Refining a nanobody against a bacterial CENP-V/GFA domain

The target is a bacterial CENP-V/GFA domain-containing protein, with the sequence: MKLEGGCYCGNVRYVAEGDPAMKAQCHCRECQYITGGSPNMFMLMPSSGFRYTKGEPKQFSRSDLDNPVTREFCPNCGTHLLTRRPGLPPVIIKIGTLDDPAQFGEPQMAIFTVDKQSFHQIPQGVPAFERLPPRA

The starting binder is a nanobody of 116 residues: QVQLVESGGGLVQPGGRLRLSCAASGFTESIYSMQWYRQSPGTERELVAAILLFVPYTDYGDSVKGRFTISRDNAKTTVYLEMNSLKPEDTATYYCSAEDLDGQYWGRGTQVTVSS

This is the structural model for those sequences.
């Protein structure tokens, strides 16, 4: 599959090619901060198929954590494009940045429901896990 | 109390094969990936291979792609690295790593030496 996307203002653009390793919604508190309170809808895409095609993102990692994720966002408009997690080779693409968000389809699972707010929704039939799913 | 124990290193001739093992203990549900890294003296550690534990996904460094295979034993938190067509450039200390949401954990390493 081929995904194209970028930030709201158009200054940063990307392409991601390959099969998603996972499509999910995350209810964790960090995701709530990033999304403005909703679950984070994301795709794990192979890093080998990912490249920025226009502009450069700014990066952020919390300096007070031992093993922080790195968040990449547009320095002009603030759009959060993706997250890189240590020890996780795929990039974590935020589906709101896709040119065609319908390519996401449906989440395969809901994770970190231990942090779920009452106003979050989990689609009917989607497996839900308090944290990560059990080892496959 | 997470512990990672590598085994299977040794001396091998060019073109040879080795199988490394890494067993994780001390937690069960939190590890979401395991990796092999390698390091030669005077260089930075480089990613050799990675496997995700919650979905079927593997990844490899460019220099080993097609020659090395990472796999896991679903009944145990154990990963393997099958190394084929070994070259002198593969000589390094090989480290197992595991990642959970709170941190990254490292083994002490096992030496692989590829030499006549």
């Amino acid at each position: 599959m081929k995904l194209e996307g970028g930030c709201y203002c158009g200054n940063v653009r990307y392409v991601a090619e390959g099969d998603p390793a996972m499509k999910a919604q995350c209810h964790c508190r960090e995701c709530q901060y990033i999304t403005g309170g909703s679950p984070n809808m994301f795709m794990l895409m192979p890093s080998s198929g990912f490249r920025y095609t226009k502009g450069e993102p700014k990066q952020f990692s919390r300096s007070d954590l031992d093993n922080p994720v790195t968040r990449e966002f547009c320095p002009n408009c603030g759009t959060h494009l993706l997250t890189r997690r240590p020890g996780l080779p795929p990039v974590i693409i935020k589906i709101g940045t896709l040119d065609d968000p319908a390519q996401f389809g449906e989440p395969q699972m809901a994770i970190f429901t231990v942090d779920k707010q009452s106003f979050h929704q989990i689609p009917q039939g989607v497996p839900a896990f308090e944290r990560l799913p059990p080892r496959a | 109390q997470v512990q990672l124990v590598e085994s299977g290193g040794g001396l091998v001739q060019p073109g040879g094969r080795l199988r490394l093992s890494c067993a994780a203990s001390g937690f069960t549900e939190s590890i979401y990936s395991m990796q092999w890294y390698r390091q030669s003296p005077g260089t930075e550690r480089e990613l050799v291979a990675a496997i995700l534990l919650f979905v079927p996904y593997t990844d490899y460094g460019d220099s080993v792609k097609g020659r090395f295979t990472i796999s896991r034993d679903n009944a145990k938190t154990t990963v393997y690295l099958e190394m084929n067509s070994l070259k002198p450039e593969d000589t390094a200390t090989y480290y197992c790593s595991a990642e959970d949401l709170d941190g990254q954990y490292w083994g002490r390493g096992t030496q692989v030496t590829v030499s006549s």

The site lies mostly in target loops. The nanobody's first binding loop, CDR1, meets the stretch from Arg85 to Leu88. CDR2 covers target Pro89 and Pro90 and reaches the strand residues Ala21, Met22 and Leu44, while CDR3 extends to Asn67 and Phe112. Both chains are numbered sequentially, without an antibody numbering scheme.

All structures and effects of sequence changes described here are inferred from computer predictions, not measured. Each step alters the reference, meaning the best design so far, and its replacements are kept only if they improve on it.

Step 1 changes binder leucine 53 to glutamine, phenylalanine 54 to isoleucine and leucine 101 to aspartate. Leu53 grazes target Arg135 and Ala136, Phe54 rests on Met22, Leu44 and Pro133, and Leu101 lies against Phe112. In simulations, the variant is predicted to bind far less favorably than the reference. No reliable complex emerges. Losing so much nonpolar surface at once is a plausible cause.

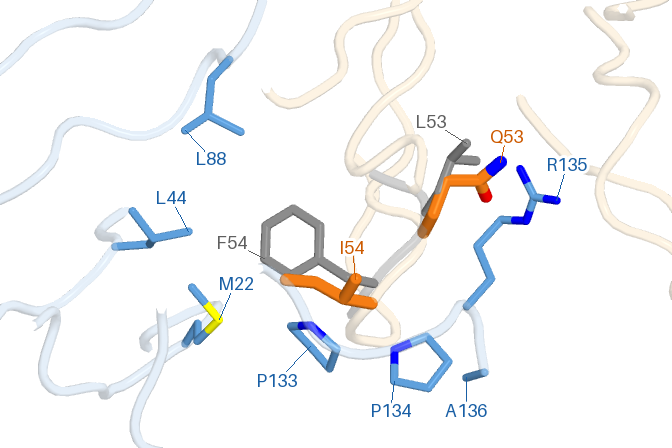
Phenylalanine 54 to isoleucine and leucine 53 to glutamine near target Met22, Leu44, Pro133 and Arg135, with old side chains gray, new ones orange and target residues blue. Only one of the repeated predictions is pictured each time, with dashes for its possible hydrogen bonds; the text follows the consensus of the predictions, so the two can differ.

Step 2 changes binder glutamine 35 to leucine, phenylalanine 54 to tryptophan and leucine 101 to valine. Gln35 touches target Gly87 and hydrogen-bonds to its backbone, and the other two sit as before. The replacements are predicted to enhance affinity, and this variant becomes the reference. Leu35 still touches Gly87, without the bond. Trp54 adds target Phe42, Met109, Ile111 and Leu132 to the old ring's contacts, and Val101 meets Arg85 and Phe112. Binder Glu29 also gains a backbone bond to target Leu132. Broader nonpolar contact may explain the gain, though no single replacement can claim it.

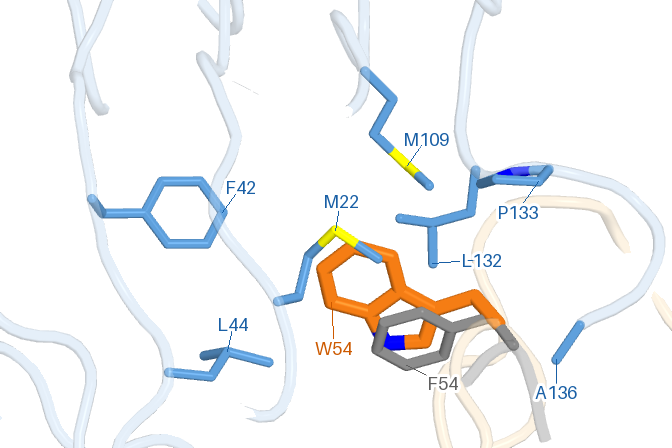
Phenylalanine 54 to tryptophan among target Met22, Phe42, Leu44, Met109, Leu132 and Pro133.

Step 3 changes binder tyrosine 32 to valine, aspartate 59 to glutamate and glycine 103 to aspartate. Tyr32 lies on target Arg85 and Leu88 and bonds to the Pro86 backbone, Asp59 touches Pro89, and the Gly103 backbone bonds to Asn67. In silico, these changes should lower affinity sharply. Val32 reaches only target Leu132, Glu59 bonds to Ser47, and Asp103 scarcely meets Asn67. Valine is probably too short to cover the loop as a ring does.

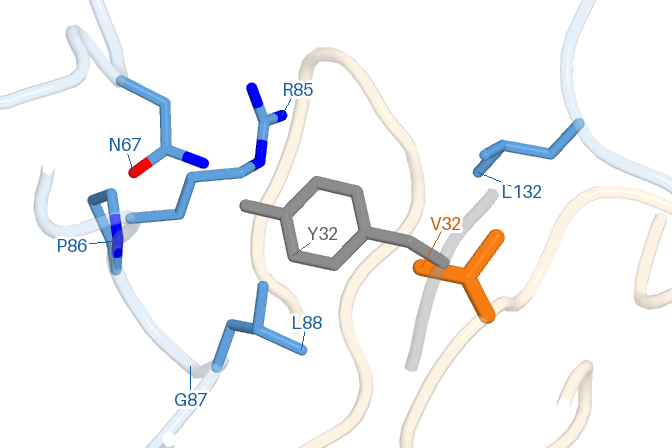
Tyrosine 32 to valine beside target Arg85, Pro86, Leu88 and Leu132.

Step 4 changes binder leucine 53 to tyrosine and tyrosine 57 to phenylalanine. Leu53 makes a backbone hydrogen bond with target Ala136, and Tyr57 sits on Ala21 and Pro90. The simulated variant is expected to bind far less favorably than the reference and has no dependable placement. Position 57 loses only a hydroxyl, so the new ring at 53 is the likelier culprit, but the earlier contacts do not show why.

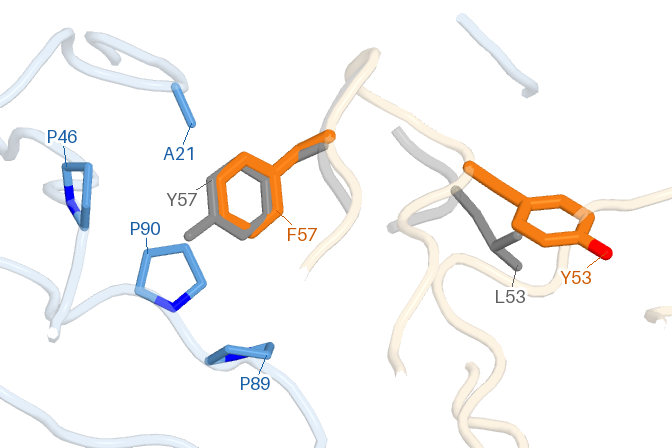
Tyrosine 57 to phenylalanine and leucine 53 to tyrosine, with target Ala21, Pro46, Pro89 and Pro90.

Step 5 changes binder tyrosine 32 to arginine, leucine 35 to lysine and leucine 53 to arginine. The old residues meet target Arg85, Pro86 and Leu88, then Gly87, and then Ala136, respectively. The replacements greatly reduce predicted affinity, and the complex cannot be modelled with confidence. Three new positive charges probably suit neither the nonpolar surface nor the nearby target Arg85 and Arg135.

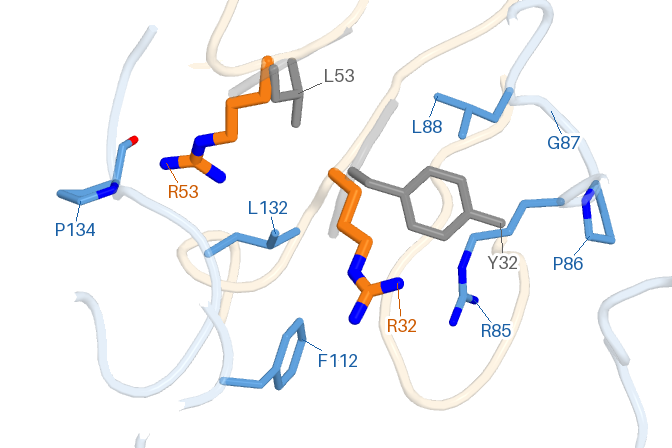
Tyrosine 32 to arginine and leucine 53 to arginine, laid onto the reference pose near target Arg85, Leu88 and Leu132.

Step 6 changes binder tyrosine 32 to phenylalanine and tryptophan 54 to phenylalanine. Tyr32 still bonds to target Pro86, and Trp54 spans the broad patch around Met22 and Pro133. In silico, the pair should leave affinity about the same, so the reference stands. Phe32 covers target Arg85, Leu88 and Leu132, while Phe54 keeps only Met22 and Pro133. Neither the hydroxyl nor the larger ring appears essential, although opposing effects could cancel.

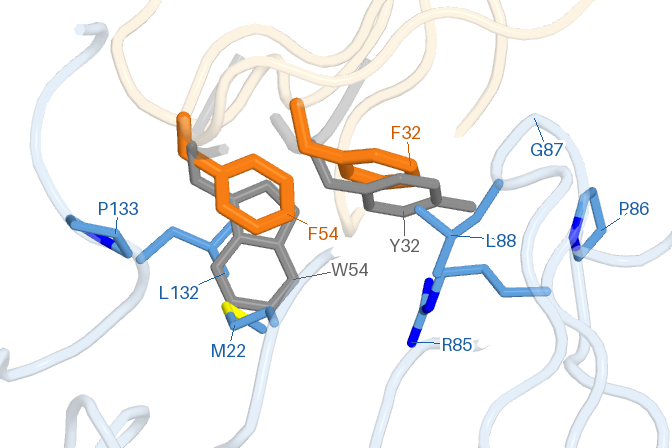
Tryptophan 54 to phenylalanine and tyrosine 32 to phenylalanine, with target Met22, Arg85, Leu88, Leu132 and Pro133.

Step 7 changes binder tryptophan 54 to phenylalanine and glutamate 99 to tryptophan. Trp54 occupies the same broad patch, and Glu99 bonds to target Asn67 and touches Pro86 and Gly87. In simulations, the variant is predicted to bind more favorably, and it becomes the reference. Phe54 contacts target Met22, Leu44, Leu88 and Pro133, and Trp99 lies across Asn67, Pro86 and Gly87. Binder Glu29 and Leu35 lose their contacts. Since step 6 included the same change at 54 without gain, Trp99 is the likelier contributor, perhaps because a flat ring fits well against proline and glycine.

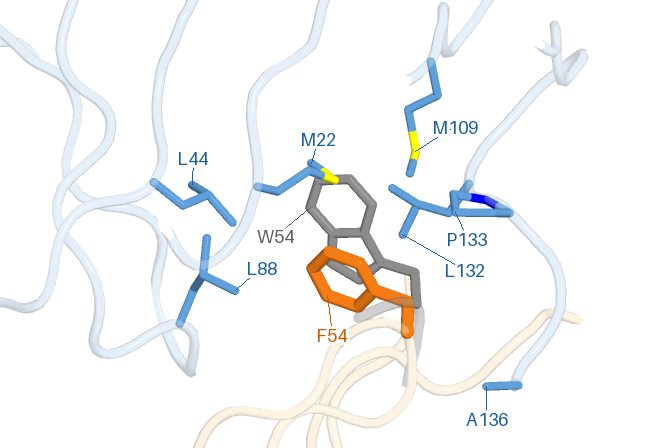
Tryptophan 54 to phenylalanine near target Met22, Leu44, Leu88 and Pro133.

Step 8 changes binder leucine 52 to alanine, phenylalanine 54 to leucine and tyrosine 57 to isoleucine. Leu52 rests on target Leu88 and Pro90, Phe54 on the Met22 patch, and Tyr57 on Ala21 and Pro90. The replacements are expected to reduce affinity. Ala52 and Leu54 only brush the target, although Ile57 keeps both partners and adds Pro46. The smaller side chains probably leave the CDR2 contact underfilled.

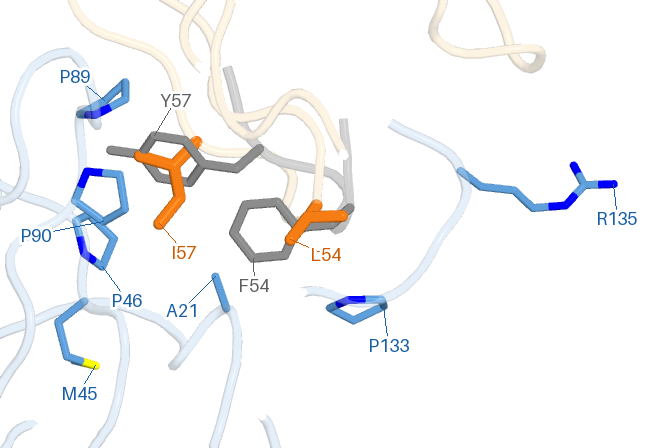
Tyrosine 57 to isoleucine and phenylalanine 54 to leucine, with target Ala21, Pro46, Pro90 and Pro133.

Step 9 changes binder isoleucine 31 to threonine, tyrosine 32 to arginine and valine 55 to alanine. Ile31 grazes target Arg135, Tyr32 now meets Arg85, Leu132 and the Pro86 backbone, and Val55 touches Met22. In silico, affinity should fall steeply. Thr31 remains marginal and Ala55 loses Met22. Arg32 keeps target Leu132 and bonds to the Pro133 backbone, but leaves Arg85, perhaps repelled by its charge. New hydrogen bonds elsewhere apparently do not compensate.

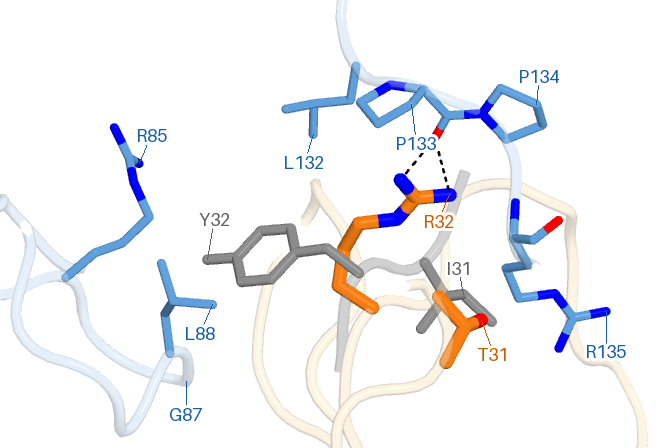
Tyrosine 32 to arginine and isoleucine 31 to threonine, with target Arg85, Leu132, Pro133 and Arg135.

Step 10 changes binder serine 33 to glycine, phenylalanine 54 to isoleucine and tryptophan 99 to proline. Ser33 bonds to the target Gly87 backbone, Phe54 fills the Met22 patch, and Trp99 covers Asn67, Pro86 and Gly87. The simulated variant is expected to bind about as favorably as the reference, which is retained. Gly33 has no stable contact, Ile54 meets target Pro133 and Arg135, and Pro99 touches only Gly87. New bonds from the binder Thr28 and Ile31 backbones to target Arg135 may offset these losses. Evidently neither ring is indispensable.

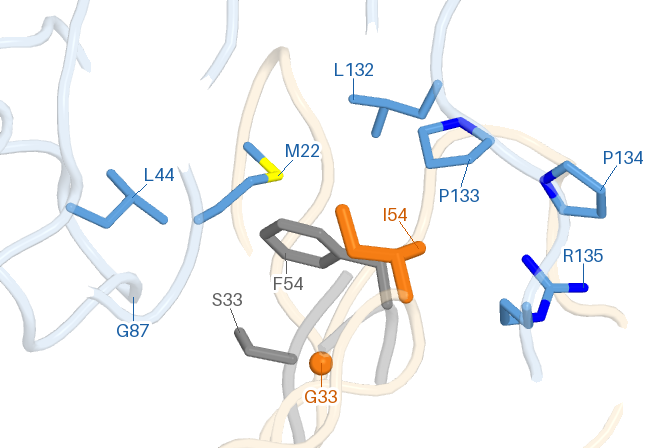
Phenylalanine 54 to isoleucine and serine 33 to glycine, with target Met22, Gly87, Pro133 and Arg135.

Step 11 changes binder serine 30 to tryptophan, tyrosine 32 to phenylalanine and valine 101 to leucine. Ser30 just reaches target Pro134, Tyr32 meets Arg85, Pro86 and Leu132, and Val101 now lacks a steady partner. The replacements enhance predicted affinity, and all three enter the reference. Trp30 lies against target Arg131, Phe32 covers Arg85, Gly87, Leu88 and Leu132, and the longer Leu101 reaches Phe112. The binder Thr28 backbone also bonds to target Arg135. Fuller packing is the likely reason, as rings sit well against both arginine and nonpolar side chains.

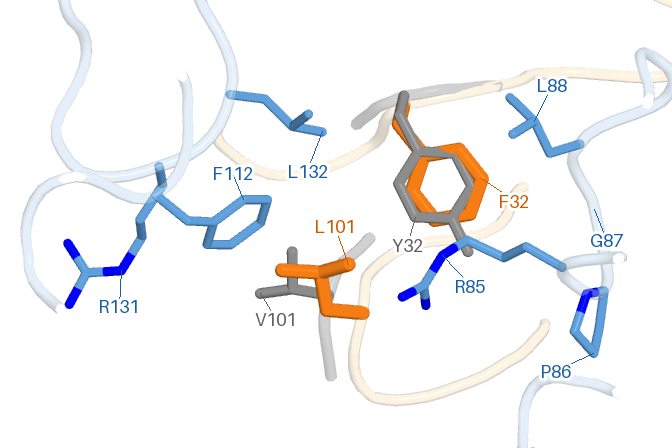
Tyrosine 32 to phenylalanine and valine 101 to leucine, with target Arg85, Leu88, Phe112 and Leu132.

Step 12 changes binder valine 55 to tryptophan, aspartate 59 to leucine and leucine 101 to arginine. Val55 touches target Ala21 and Met22, Asp59 skims Ser47 and Pro89, and Leu101 rests on Phe112. In silico, these changes should lower affinity greatly. Trp55 adds target Gln108, Met109 and a bond to the Ala21 backbone, and Leu59 meets Pro89. However, Arg101 lands close to target Arg131. Charge repulsion, along with contacts lost at binder Thr28, Phe32 and Leu52, may outweigh the additions.

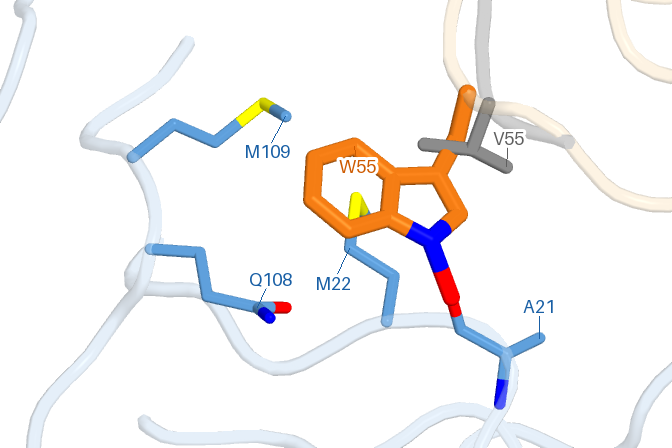
Valine 55 to tryptophan beside target Ala21, Met22, Gln108 and Met109.

Step 13 changes binder tryptophan 30 to serine and glycine 103 to asparagine. Trp30 lies on target Arg131, and Gly103 is at the fringe of Asn67. In simulations, the variant is predicted to bind about as favorably as the reference, and it is not kept. Ser30 makes no lasting contact and Asn103 stays peripheral. Either Trp30 contributes little, or new bonds from the binder Leu101 and Asp102 backbones to target Arg85 and Asn67 make up for it.

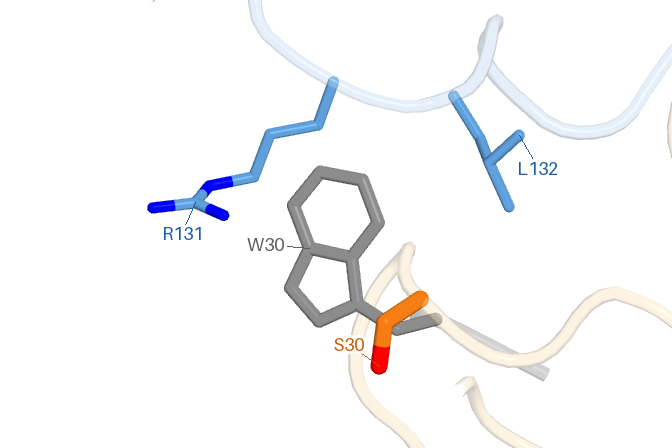
Tryptophan 30 to serine near target Arg131 and Leu132.

Step 14 changes binder leucine 53 to methionine, phenylalanine 54 to isoleucine and tyrosine 57 to glycine. Leu53 rests on target Arg135 and bonds to Ala136, Phe54 fills the Met22 patch, and Tyr57 covers Ala21, Pro46, Pro89 and Pro90. The replacements are predicted to reduce affinity severely, leaving no credible pose. Ile54 was tolerated in step 10, so suspicion falls more on the change at 53 and the loss of the ring that covers the prolines.

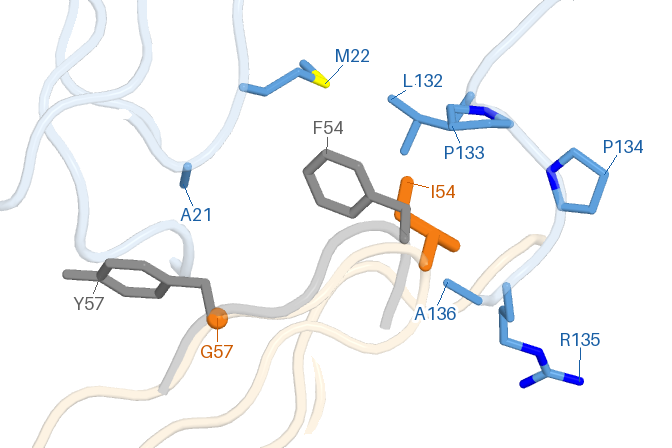
Phenylalanine 54 to isoleucine and tyrosine 57 to glycine, laid onto the reference pose near target Ala21, Met22 and Pro133.

Step 15 changes binder phenylalanine 32 to proline and leucine 53 to alanine. Phe32 covers target Arg85, Gly87, Leu88 and Leu132, and Leu53 holds Arg135 and Ala136. In silico, affinity should drop markedly. Neither new residue keeps a steady contact, and the nanobody shifts on the target. The two old side chains may together help fix its orientation, and proline could also distort CDR1.

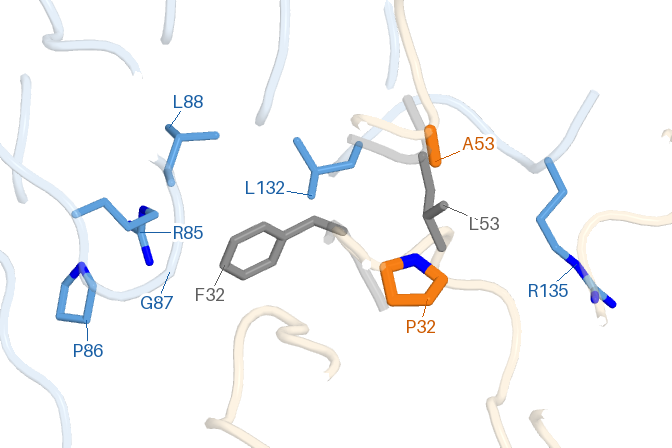
Phenylalanine 32 to proline and leucine 53 to alanine, with target Arg85, Leu88, Leu132 and Arg135.

Step 16 changes binder phenylalanine 54 to tyrosine, aspartate 59 to tyrosine and aspartate 102 to alanine. Phe54 contacts target Met22, Leu44, Leu88 and Pro133, while Asp59 skims Ser47 and Pro89 and Asp102 skims Asn67. The simulated variant is expected to bind less favorably than the reference. Tyr59 meets target Pro89 and Ala102 remains marginal. Tyr54 leaves the Met22 patch to lie along target Leu132 through Arg135, possibly because its hydroxyl is costly to bury there.

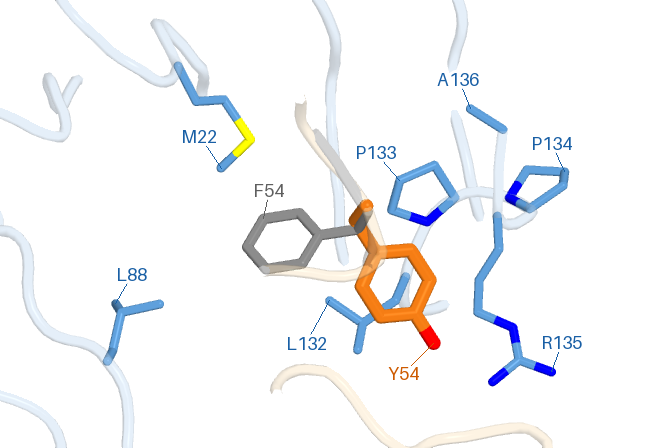
Phenylalanine 54 to tyrosine, with target Met22, Leu88 and Leu132 through Ala136.

The best design overall comes from step 11. It differs from the start at Trp30, Phe32, Leu35 and Trp99, has a confidently modelled interface, and is predicted to bind far more favorably. Its sequence is: QVQLVESGGGLVQPGGRLRLSCAASGFTEWIFSMLWYRQSPGTERELVAAILLFVPYTDYGDSVKGRFTISRDNAKTTVYLEMNSLKPEDTATYYCSAWDLDGQYWGRGTQVTVSS

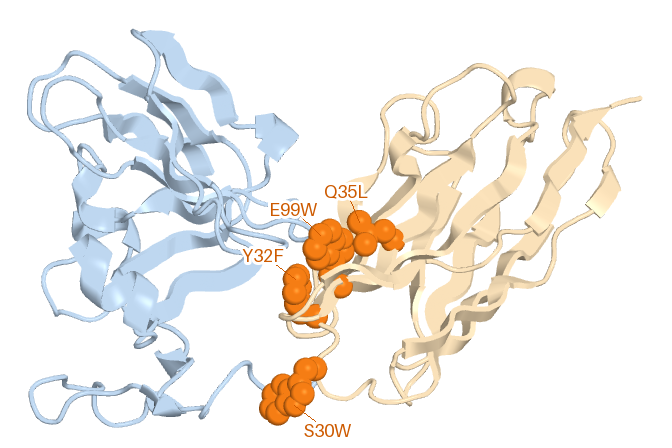
The final complex, with the target pale blue, the binder pale orange and the side chains that differ from the start as orange spheres.

The predictions favor a binder that covers target Arg85 through Pro90 and the neighboring nonpolar patches with rings and leucines. Binder position 32 does best with phenylalanine or tyrosine over target Arg85, Leu88 and Leu132. In CDR2, the favored set is Leu52 on target Leu88 and Pro90, Leu53 at Arg135 and Ala136, phenylalanine or tryptophan at 54 on Met22 and Leu44, Val55 beside Ala21, and Tyr57 over the prolines. In CDR3, Trp99 suits target Pro86 and Gly87, and Leu101 suits Phe112. Binder Trp30 appears optional, and Ser33 and the rings at 54 and 99 can be traded when other contacts form.

The predictions disfavor positive charge near the target's arginines, either charge at binder position 101, loss of the ring at 32, and shrinking several CDR2 side chains together. Every variant that replaces binder Leu53 is predicted to bind far less favorably, so it is best kept, although it is never changed alone.